Interviewer: The target is a DUF1579 domain-containing protein from Sphingomonas, possibly just one domain of it: MIRPTLRLALLPAALALAAAAHPPEIEQQLAFLAGDWTMAGKESQYRDNCTWFDDRSFIVCDTTDGRPGGHHSVAVLGWSKADGHFTYQQYDNSGRSRTERCYPNDRKGITCLGSLKTDEGFVETRSHIWPTPTGLGISQDRATNGGAFKEVGRVDYIRRR

The starting nanobody, numbered sequentially along its chain: EVQLVESGGGLVQAGGSLRLSCAASGFLYDYYLSTWYRQAPGKEREWVAAINFGGETKYADSVKGRFTISRDNSKNTVYLQMNSLKPEDTAVYYCNVDENPFGPIEEEYWGQGTQVTVSS

Modelled complex:
Amino acid sequence: MIRPTLRLALLPAALALAAAAHPPEIEQQLAFLAGDWTMAGKESQYRDNCTWFDDRSFIVCDTTDGRPGGHHSVAVLGWSKADGHFTYQQYDNSGRSRTERCYPNDRKGITCLGSLKTDEGFVETRSHIWPTPTGLGISQDRATNGGAFKEVGRVDYIRRR
Amino acid sequence: EVQLVESGGGLVQAGGSLRLSCAASGFLYDYYLSTWYRQAPGKEREWVAAINFGGETKYADSVKGRFTISRDNSKNTVYLQMNSLKPEDTAVYYCNVDENPFGPIEEEYWGQGTQVTVSS
Repeated sequence: MIRPTLRLALLPAALALAAAAHPPEIEQQLAFLAGDWTMAGKESQYRDNCTWFDDRSFIVCDTTDGRPGGHHSVAVLGWSKADGHFTYQQYDNSGRSRTERCYPNDRKGITCLGSLKTDEGFVETRSHIWPTPTGLGISQDRATNGGAFKEVGRVDYIRRR
Repeated sequence: EVQLVESGGGLVQAGGSLRLSCAASGFLYDYYLSTWYRQAPGKEREWVAAINFGGETKYADSVKGRFTISRDNSKNTVYLQMNSLKPEDTAVYYCNVDENPFGPIEEEYWGQGTQVTVSS
């Protein structure tokens, strides 16, 4: 008399997602920022050194204007799980600080949104950063008191040698 | 648009004093650096003194201890107090203001300059 051996079939385990501090696409969306940059036309003066921190969890940028008394700042660009978007946070050597919300843009870069209250009302800003064949393009638009956005400036970053 | 107007230049005897002013008209959002430069005839423009938004000051070695940069934010005016003047301080003095409200995009403004002449 042969008893059939019942094999217990293992049910497939639920797909285990790797634990991550941020969405998987963070590196793809921020990677273009990583670099040791200077500004076209100000190569001897301006440096913006953007590096990955904590195993590609966020970008830290150390910005220096080499003129006497010139600007020096640290900025952090990272994903905010609570807010569901990127944040930009900066402190500088003049006692200024700012926080902006950042989103992917249609140029494979990011756009950061900020505001400033003034005696004359408020100013909204959009700062656009995107990859170019030679480095980064950076531009800013402003809108005063709910008016139309107008571009107020543009610069190009290139890699330091 | 911001315009800068320097004043307070003139003719002074060696050892004397002058106070330069640089008044900004228009609205400055978030400037970070105000600088005095000077240019003597036939020479390159050189920086003299700088003050940032936080009030930190820097001076060229040739003027340390004799010149003082300051700012009155209520008047949007930057000053250069020049004491113990020497003939070597003779130059056109220029005011420069950089505004950087959001990131690396700067708006730079220059005055027309004011003549300082120090006679011996």

Designer: All structures and binding effects here are computed and would need confirming by experiment.

Interviewer: The first trial is G54L+D98G+P104M. In the binder, CDR2's Gly54 grazes target Ser94. In CDR3, Asp98 forms a salt bridge with target Arg67, and Pro104 rests on target Ile138, Val155 and Tyr157. Where does this variant land relative to the starting design?

Designer: Far below it in predicted binding, with no reliable placement on the target. Losing both a charge pair and proline's rigidity may unsettle CDR3.

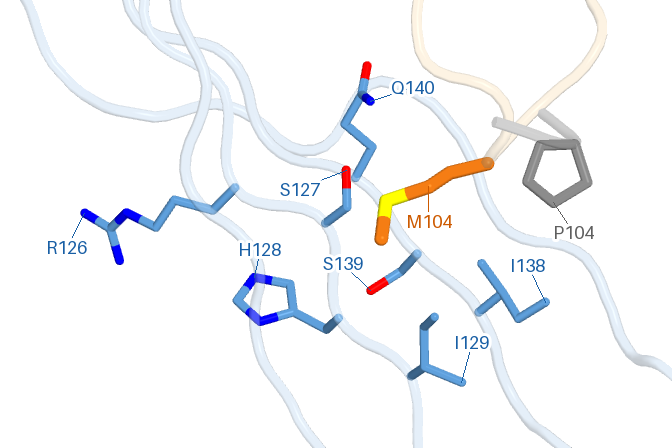
P104M laid onto the earlier pose near target Ile129, Ile138 and Gln140, with the old side chain gray, the new one orange and target residues blue. Dashes in these pictures mark polar contacts in a single prediction; the discussion ignores those that don't recur across predictions.

Interviewer: Should Y32R+D98E+P104A go into affinity maturation? Tyr32, in CDR1, lies against target His71, and the other two replacements revisit Asp98 and Pro104.

Designer: No, it seems to undermine binding severely, and the model finds no convincing pose. Glutamate preserves the charge at 98, so charge alone cannot rescue this combination.

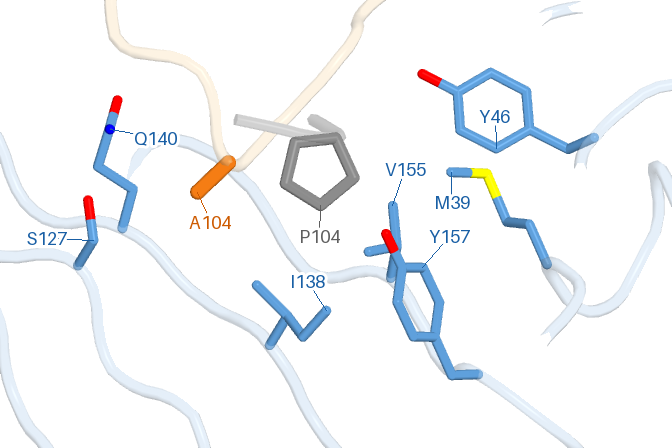
P104A with target Ile138, Val155 and Tyr157.

Interviewer: Is it correct that L33P+F102L outperforms the starting design? Binder Leu33 touches target Gly69. Phe102 sits against target Arg98, Leu116, Thr125 and Gln140, with a backbone hydrogen bond to the last.

Designer: No, it is predicted to underperform badly, and its position is uncertain. Proline could distort the end of CDR1, or leucine may fill less space than the aromatic ring.

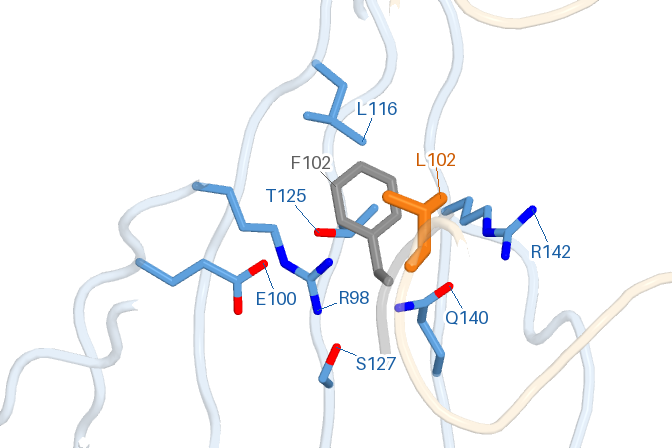
F102L with target Arg98, Leu116, Thr125 and Gln140.

Interviewer: Is P101A+G103R+E106A worth it? In CDR3, Pro101 brushes target Arg98 and Arg142, and Gly103 brushes that same Arg98. Glu106 pairs with target Lys42 and Arg67 but sits near the like-charged Asp65.

Designer: Probably not; binding is predicted to fall. Arg103 reaches target Tyr88, Ala101 makes only light contacts and Ala106 has no steady partner. New salt bridges form elsewhere, but binder Phe102 loses its bond to target Gln140, suggesting a less well seated loop.

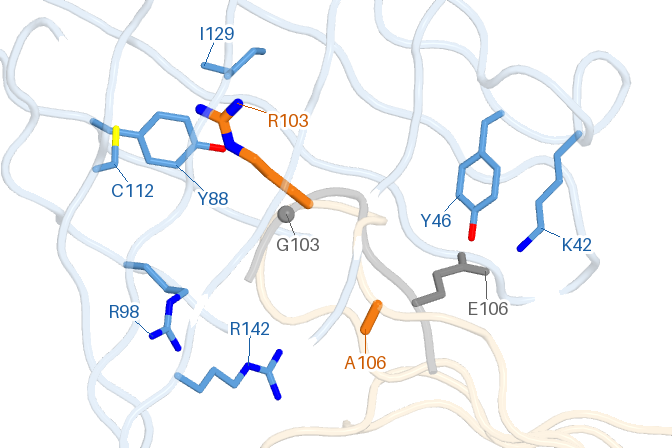
E106A and G103R with target Lys42, Tyr88 and Arg98.

Interviewer: Next is Y29L+Y32S+I105L. Binder Tyr29 covers target Leu116, Thr118 and Val123, and Tyr32 meets target His71. Ile105 lies across target Ile138, Gln140 and the Gly153 to Val155 strand. How does it place?

Designer: Far below the starting design, by prediction, with no dependable pose. Removing two CDR1 rings may cost too much contact surface, though the replacements cannot be judged separately.

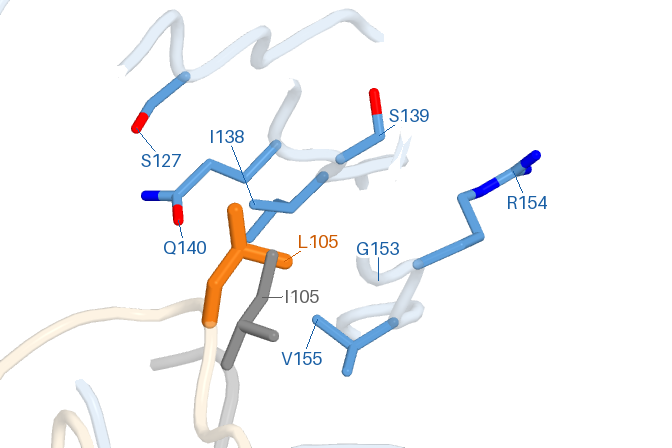
I105L with target Ile138, Gln140 and Val155.

Interviewer: Should Y31Q+P101L+E106H go forward? Binder Tyr31 has no steady partner, Pro101 grazes two target arginines, and Glu106 has its two salt bridges.

Designer: Yes, it seems to boost binding and becomes the current lead. Leu101 contacts target Leu116 and Arg142 and forms a backbone hydrogen bond to target Arg98. Unlike proline, leucine has an amide hydrogen to donate, which may help. Gln31 and His106 make no lasting contacts, but binder Glu108 now pairs with target Arg67, perhaps compensating for Glu106.

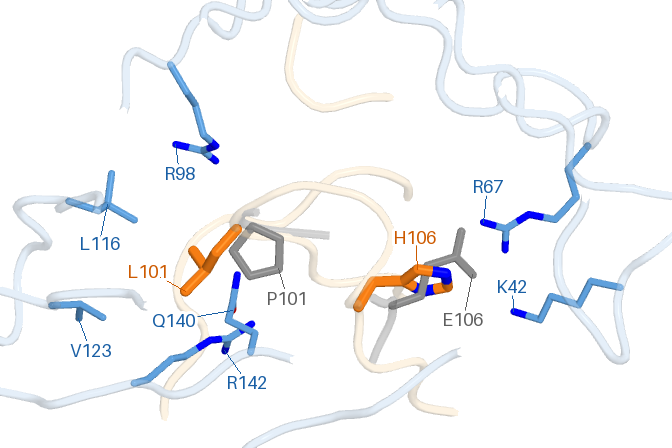
P101L and E106H with target Arg67, Arg98, Leu116 and Arg142.

Interviewer: Does F53I+K58Y+I105L outperform the current lead? In CDR2, Phe53 leans on target Ser94 and Arg96, while Lys58 skims target Gly69. Ile105 spans target residues 138 to 140 and 152 to 155.

Designer: No, it is predicted to underperform. Tyr58 settles against target Pro68 and Gly69, but Ile53 loses Ser94 and Leu105 loses Val152. Hydrogen bonds from binder Tyr29 and Asn100 also disappear, possibly outweighing the added packing.

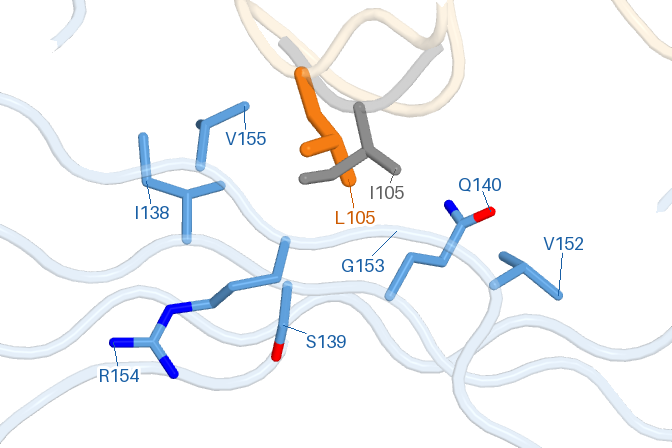
I105L with target Ile138, Val152 and Val155.

Interviewer: What about D98H+G103R+I105L? Asp98 pairs with target Arg67 near Asp65, Gly103 has no steady contact, and Ile105 lies on its two target strands. Worth trying?

Designer: Probably not; a steep fall is predicted, and no trustworthy pose emerges. Histidine removes the negative charge, while arginine may crowd a turn that suits glycine.

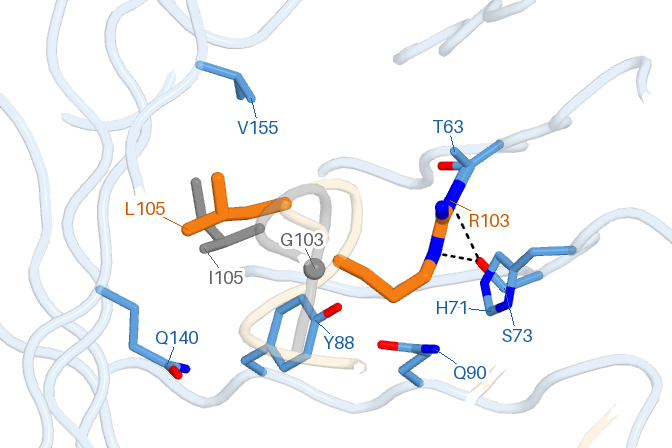
I105L and G103R with target Tyr88, Gln90, Gln140 and Val155.

Interviewer: Where does N96T+L101M+I105L land? Binder Asn96 just reaches target Arg67. Leu101 bonds to target Arg98 and touches Leu116 and Arg142, and Ile105 is as before.

Designer: Below the current lead in the predictions. Thr96 has no stable contact. Met101 keeps the backbone bond and adds one to target Gln140, but its packing moves to Val152. Binder Phe102 leaves target Arg98 and Pro104 leaves target Val155, so the loop may fit less well overall.

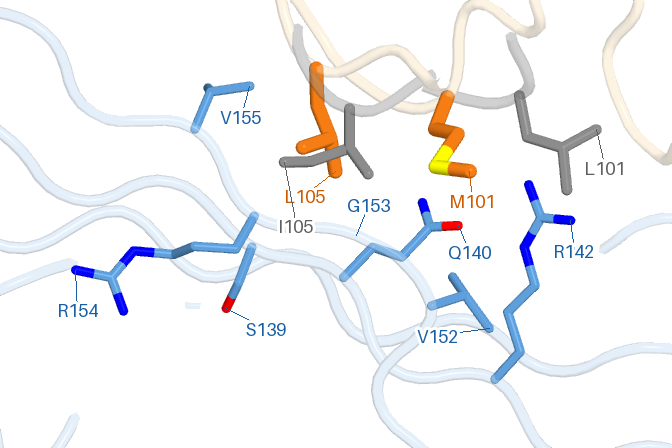
I105L and L101M with target Gln140, Arg142 and Val152.

Interviewer: Does F53D+D98N+G103T belong in affinity maturation? Phe53 rests on target Ser94 and Arg96, Asp98 has its salt bridge, and Gly103 lacks a partner.

Designer: No, it seems to weaken binding greatly. Asp53 bonds to target Ser94 and pairs with Arg96, but neutral Asn98 only grazes target Arg67, and Thr103 adds little. Binder Asn100 and Leu101 lose backbone bonds, which a new CDR2 charge pair apparently cannot offset.

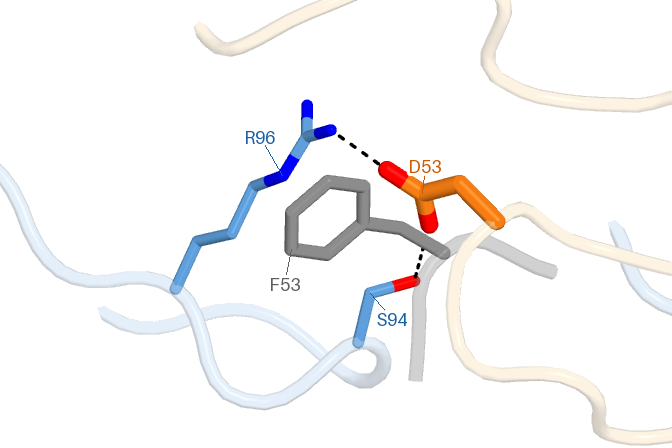
F53D with target Ser94 and Arg96.

Interviewer: Would it be correct to say F53S+E56R+I105L beats the current lead? Alongside the Phe53 and Ile105 contacts already described, CDR2's Glu56 lightly touches target Asn93.

Designer: No, weaker binding is expected. Ser53 bonds to target Ser94 and Arg56 to the backbone of target Asn93, but the pose shifts. Leu105 misses target Ile138 and Val152, and binder Asn100 loses its bonds to target Arg96. The CDR2 gains may come at CDR3's expense.

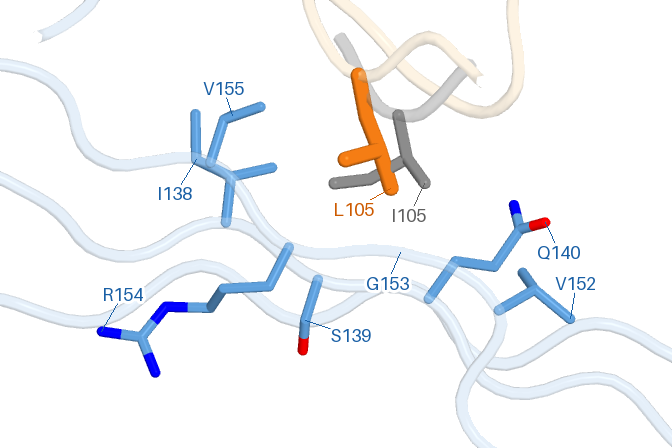
I105L with target Ile138, Gln140 and Val152.

Interviewer: Is Y32T+F53I+I105L worthwhile? Tyr32 contacts target Gly70, His71 and Arg96 and bonds to the His71 backbone. Phe53 and Ile105 hold their usual places.

Designer: Probably, yes. A gain is predicted, making this the current lead. Thr32 keeps only target His71, Ile53 makes light contact, and Leu105 covers nearly what isoleucine did. Binder Asp30 gains a salt bridge with target Arg142, and Gln31 a backbone bond to target Arg96. The smaller residue at 32 may let CDR1 settle differently. However, F53I+I105L fared worse alongside K58Y, so either Thr32 helps, Tyr58 hurts, or both.

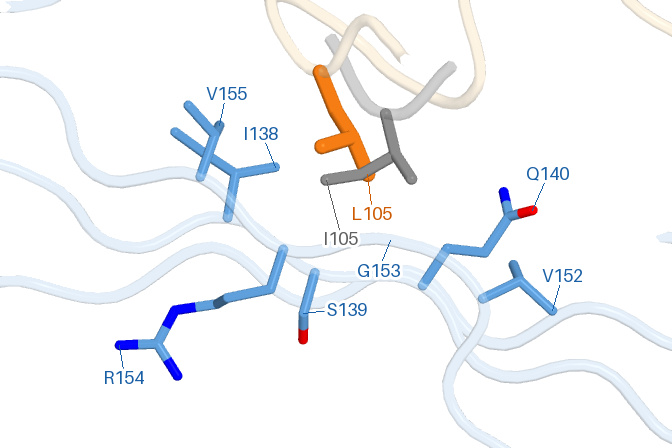
I105L with target Ile138, Gln140, Arg154 and Val155.

Interviewer: How does N96H+E108D compare? Binder Asn96 now hydrogen-bonds to target Arg67. Glu108 pairs with target Lys42 and Arg67 and bonds to Gln45 and Tyr46.

Designer: Its predicted binding is far below the current lead's. His96 loses the bond, and Asp108 retains only target Arg67. Aspartate has the same charge but is one carbon shorter, probably too short to span that polar cluster.

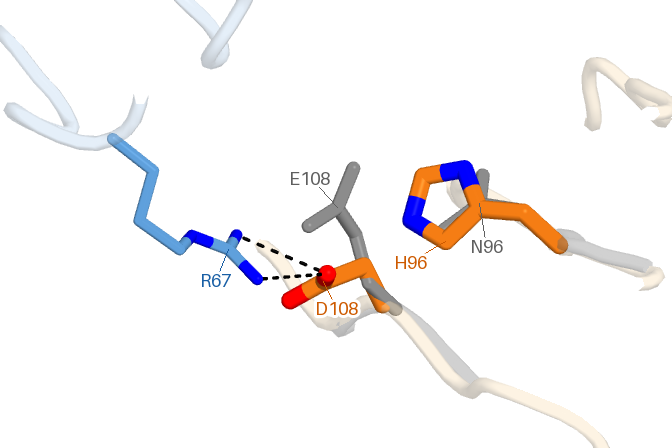
E108D and N96H beside target Arg67, with the old binder laid onto the new pose.

Interviewer: Should N96V+D98N advance? Both binder residues engage target Arg67, and Asp98 also bonds to target Tyr46 while sitting near Asp65.

Designer: No, it seems very damaging to binding, and the model cannot place it with confidence. Valine's side chain cannot hydrogen-bond and asparagine is uncharged, so both links to that arginine probably suffer.

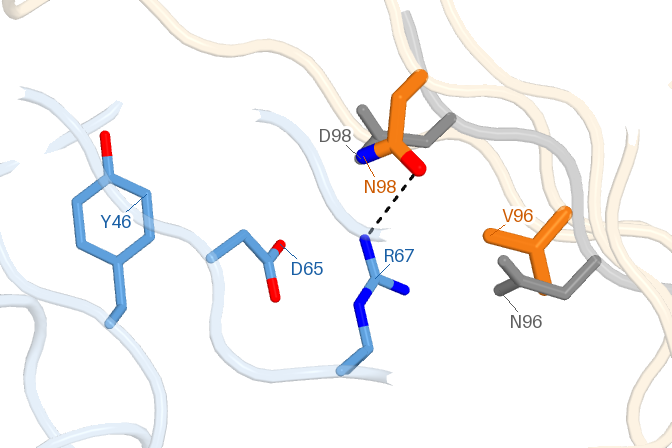
D98N and N96V with target Tyr46, Asp65 and Arg67.

Interviewer: Is it correct that F27W+E107V outperforms the current lead? CDR1's Phe27 touches target Glu120, and CDR3's Glu107 touches target Gly153.

Designer: Correct, according to the prediction, and it becomes the current lead. Trp27 has no steady contact, and Val107 only skims target Val152 and Gly153. Binder Tyr29 gains a bond to the backbone of target Asp119, while Asp98 loses its salt bridge. These contacts do not readily explain the gain.

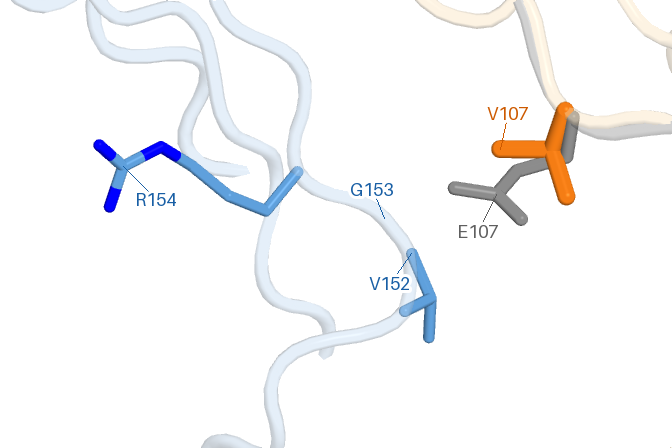
E107V with target Val152, Gly153 and Arg154.

Interviewer: Is L105G+H106N worth having? Leu105 covers target residues 138 to 140 and 153 to 155, and His106 now sits against target Tyr46 and His71.

Designer: Probably not; binding is predicted to drop sharply. Gly105 makes only glancing contacts, and Asn106 keeps just target Tyr46. Glycine likely leaves a largely hydrophobic patch uncovered and loosens the loop.

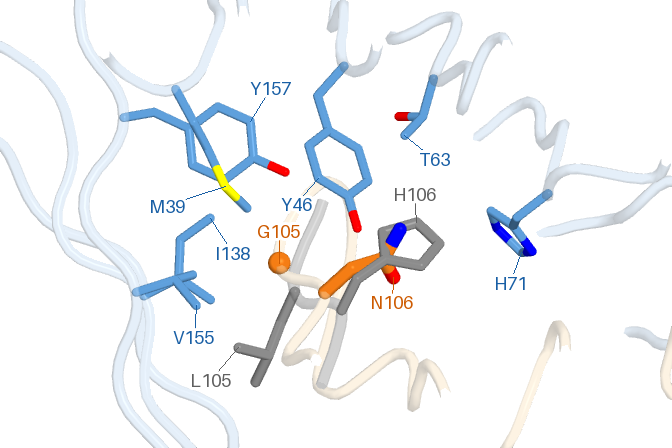
L105G and H106N with target Tyr46, His71, Ile138 and Val155.

Interviewer: Where does Y29W+D98G+E108Y fall? Tyr29 contacts target Leu116, Thr118 and Asp119, Asp98 bonds to target Tyr46, and Glu108 holds its polar cluster.

Designer: Far below the current lead, as modelled. Trp29 keeps the packing but loses the Asp119 bond, and Gly98 has no lasting contact. Tyr108 bonds to target Tyr46 and Arg67 but cannot form salt bridges. Removing two acids beside a basic patch is a plausible cause.

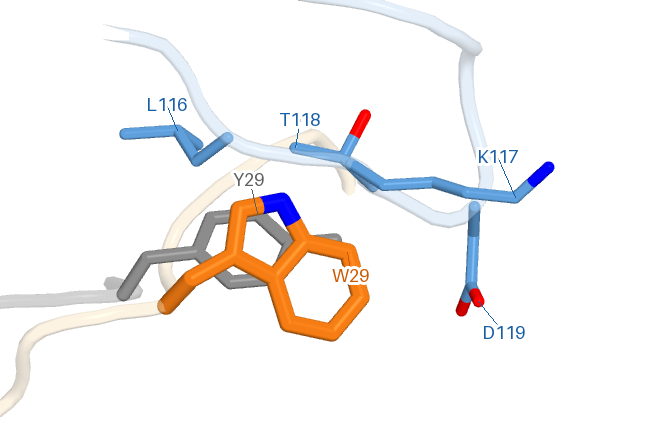
Y29W with target Leu116, Thr118 and Asp119.

Interviewer: Should D98N+L101V go into maturation? Asp98 bonds to target Tyr46 near Asp65. Leu101 makes backbone bonds to target Arg98 and Gln140 and touches Val152.

Designer: No, it seems to reduce binding. Asn98 and Val101 retain those hydrogen bonds, though valine rests on target Gln140 instead of Val152. Binder Glu108 loses its salt bridge to target Arg67 and Tyr29 its bond to target Asp119, so the cost may be indirect.

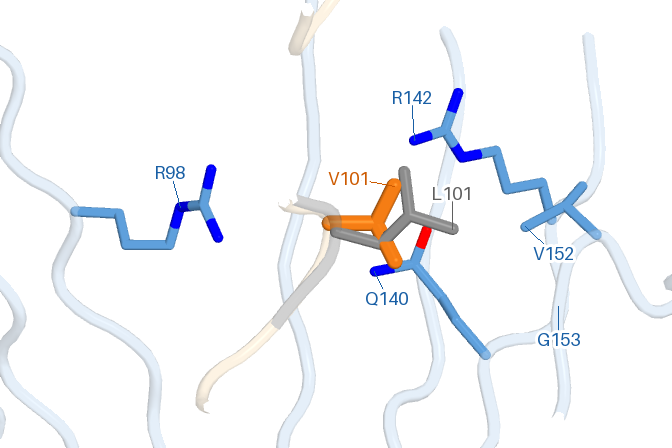
L101V with target Arg98, Gln140 and Val152.

Interviewer: Which design is best overall, and what does this target want?

Designer: The one carrying F27W+Y31Q+Y32T+F53I+P101L+I105L+H106 from E106H, together with E107V. It has a confidently modelled interface and far better predicted binding than the start: EVQLVESGGGLVQAGGSLRLSCAASGWLYDQTLSTWYRQAPGKEREWVAAINIGGETKYADSVKGRFTISRDNSKNTVYLQMNSLKPEDTAVYYCNVDENLFGPLHVEYWGQGTQVTVSS

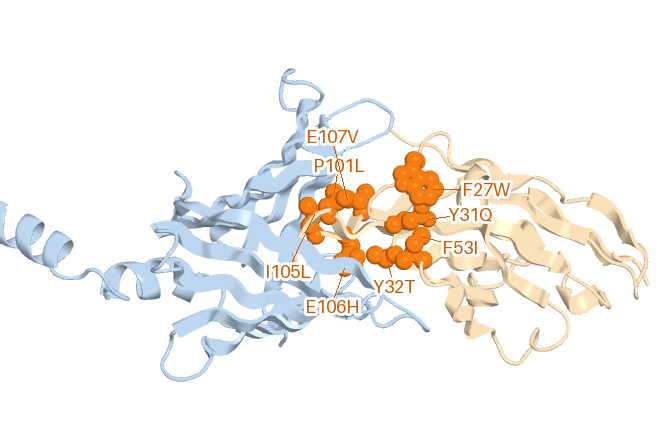
The final complex, with the target pale blue, the binder pale orange and side chains that differ from the start as orange spheres.

Designer: The predictions favor an interface carried mainly by CDR3. Leu101 bonds through its backbone to target Arg98 and Gln140, aromatic Phe102 meets target Tyr88 and Cys112, and Gly103 and Pro104 probably shape the turn. Position 105 suits leucine or isoleucine against target Ile138 and Val155, while His106 lies by target Tyr46 and His71.

The target's Lys42, Tyr46 and Arg67 patch favors polar Asn96, acidic Asp98 and the reach of Glu108 on the binder. In CDR1, Tyr29 covers target Leu116 and Thr118, Asp30 pairs with target Arg96, Arg98 and Arg142, and small Thr32 meets target His71.

The predictions argue against replacing Asp98, enlarging Gly103, removing Pro104 or the side chain at 105, and shortening or neutralizing Glu108. They also discourage adding CDR2 contacts at the cost of CDR3's hydrogen bonds. Every replacement came with others, so these preferences remain inferences.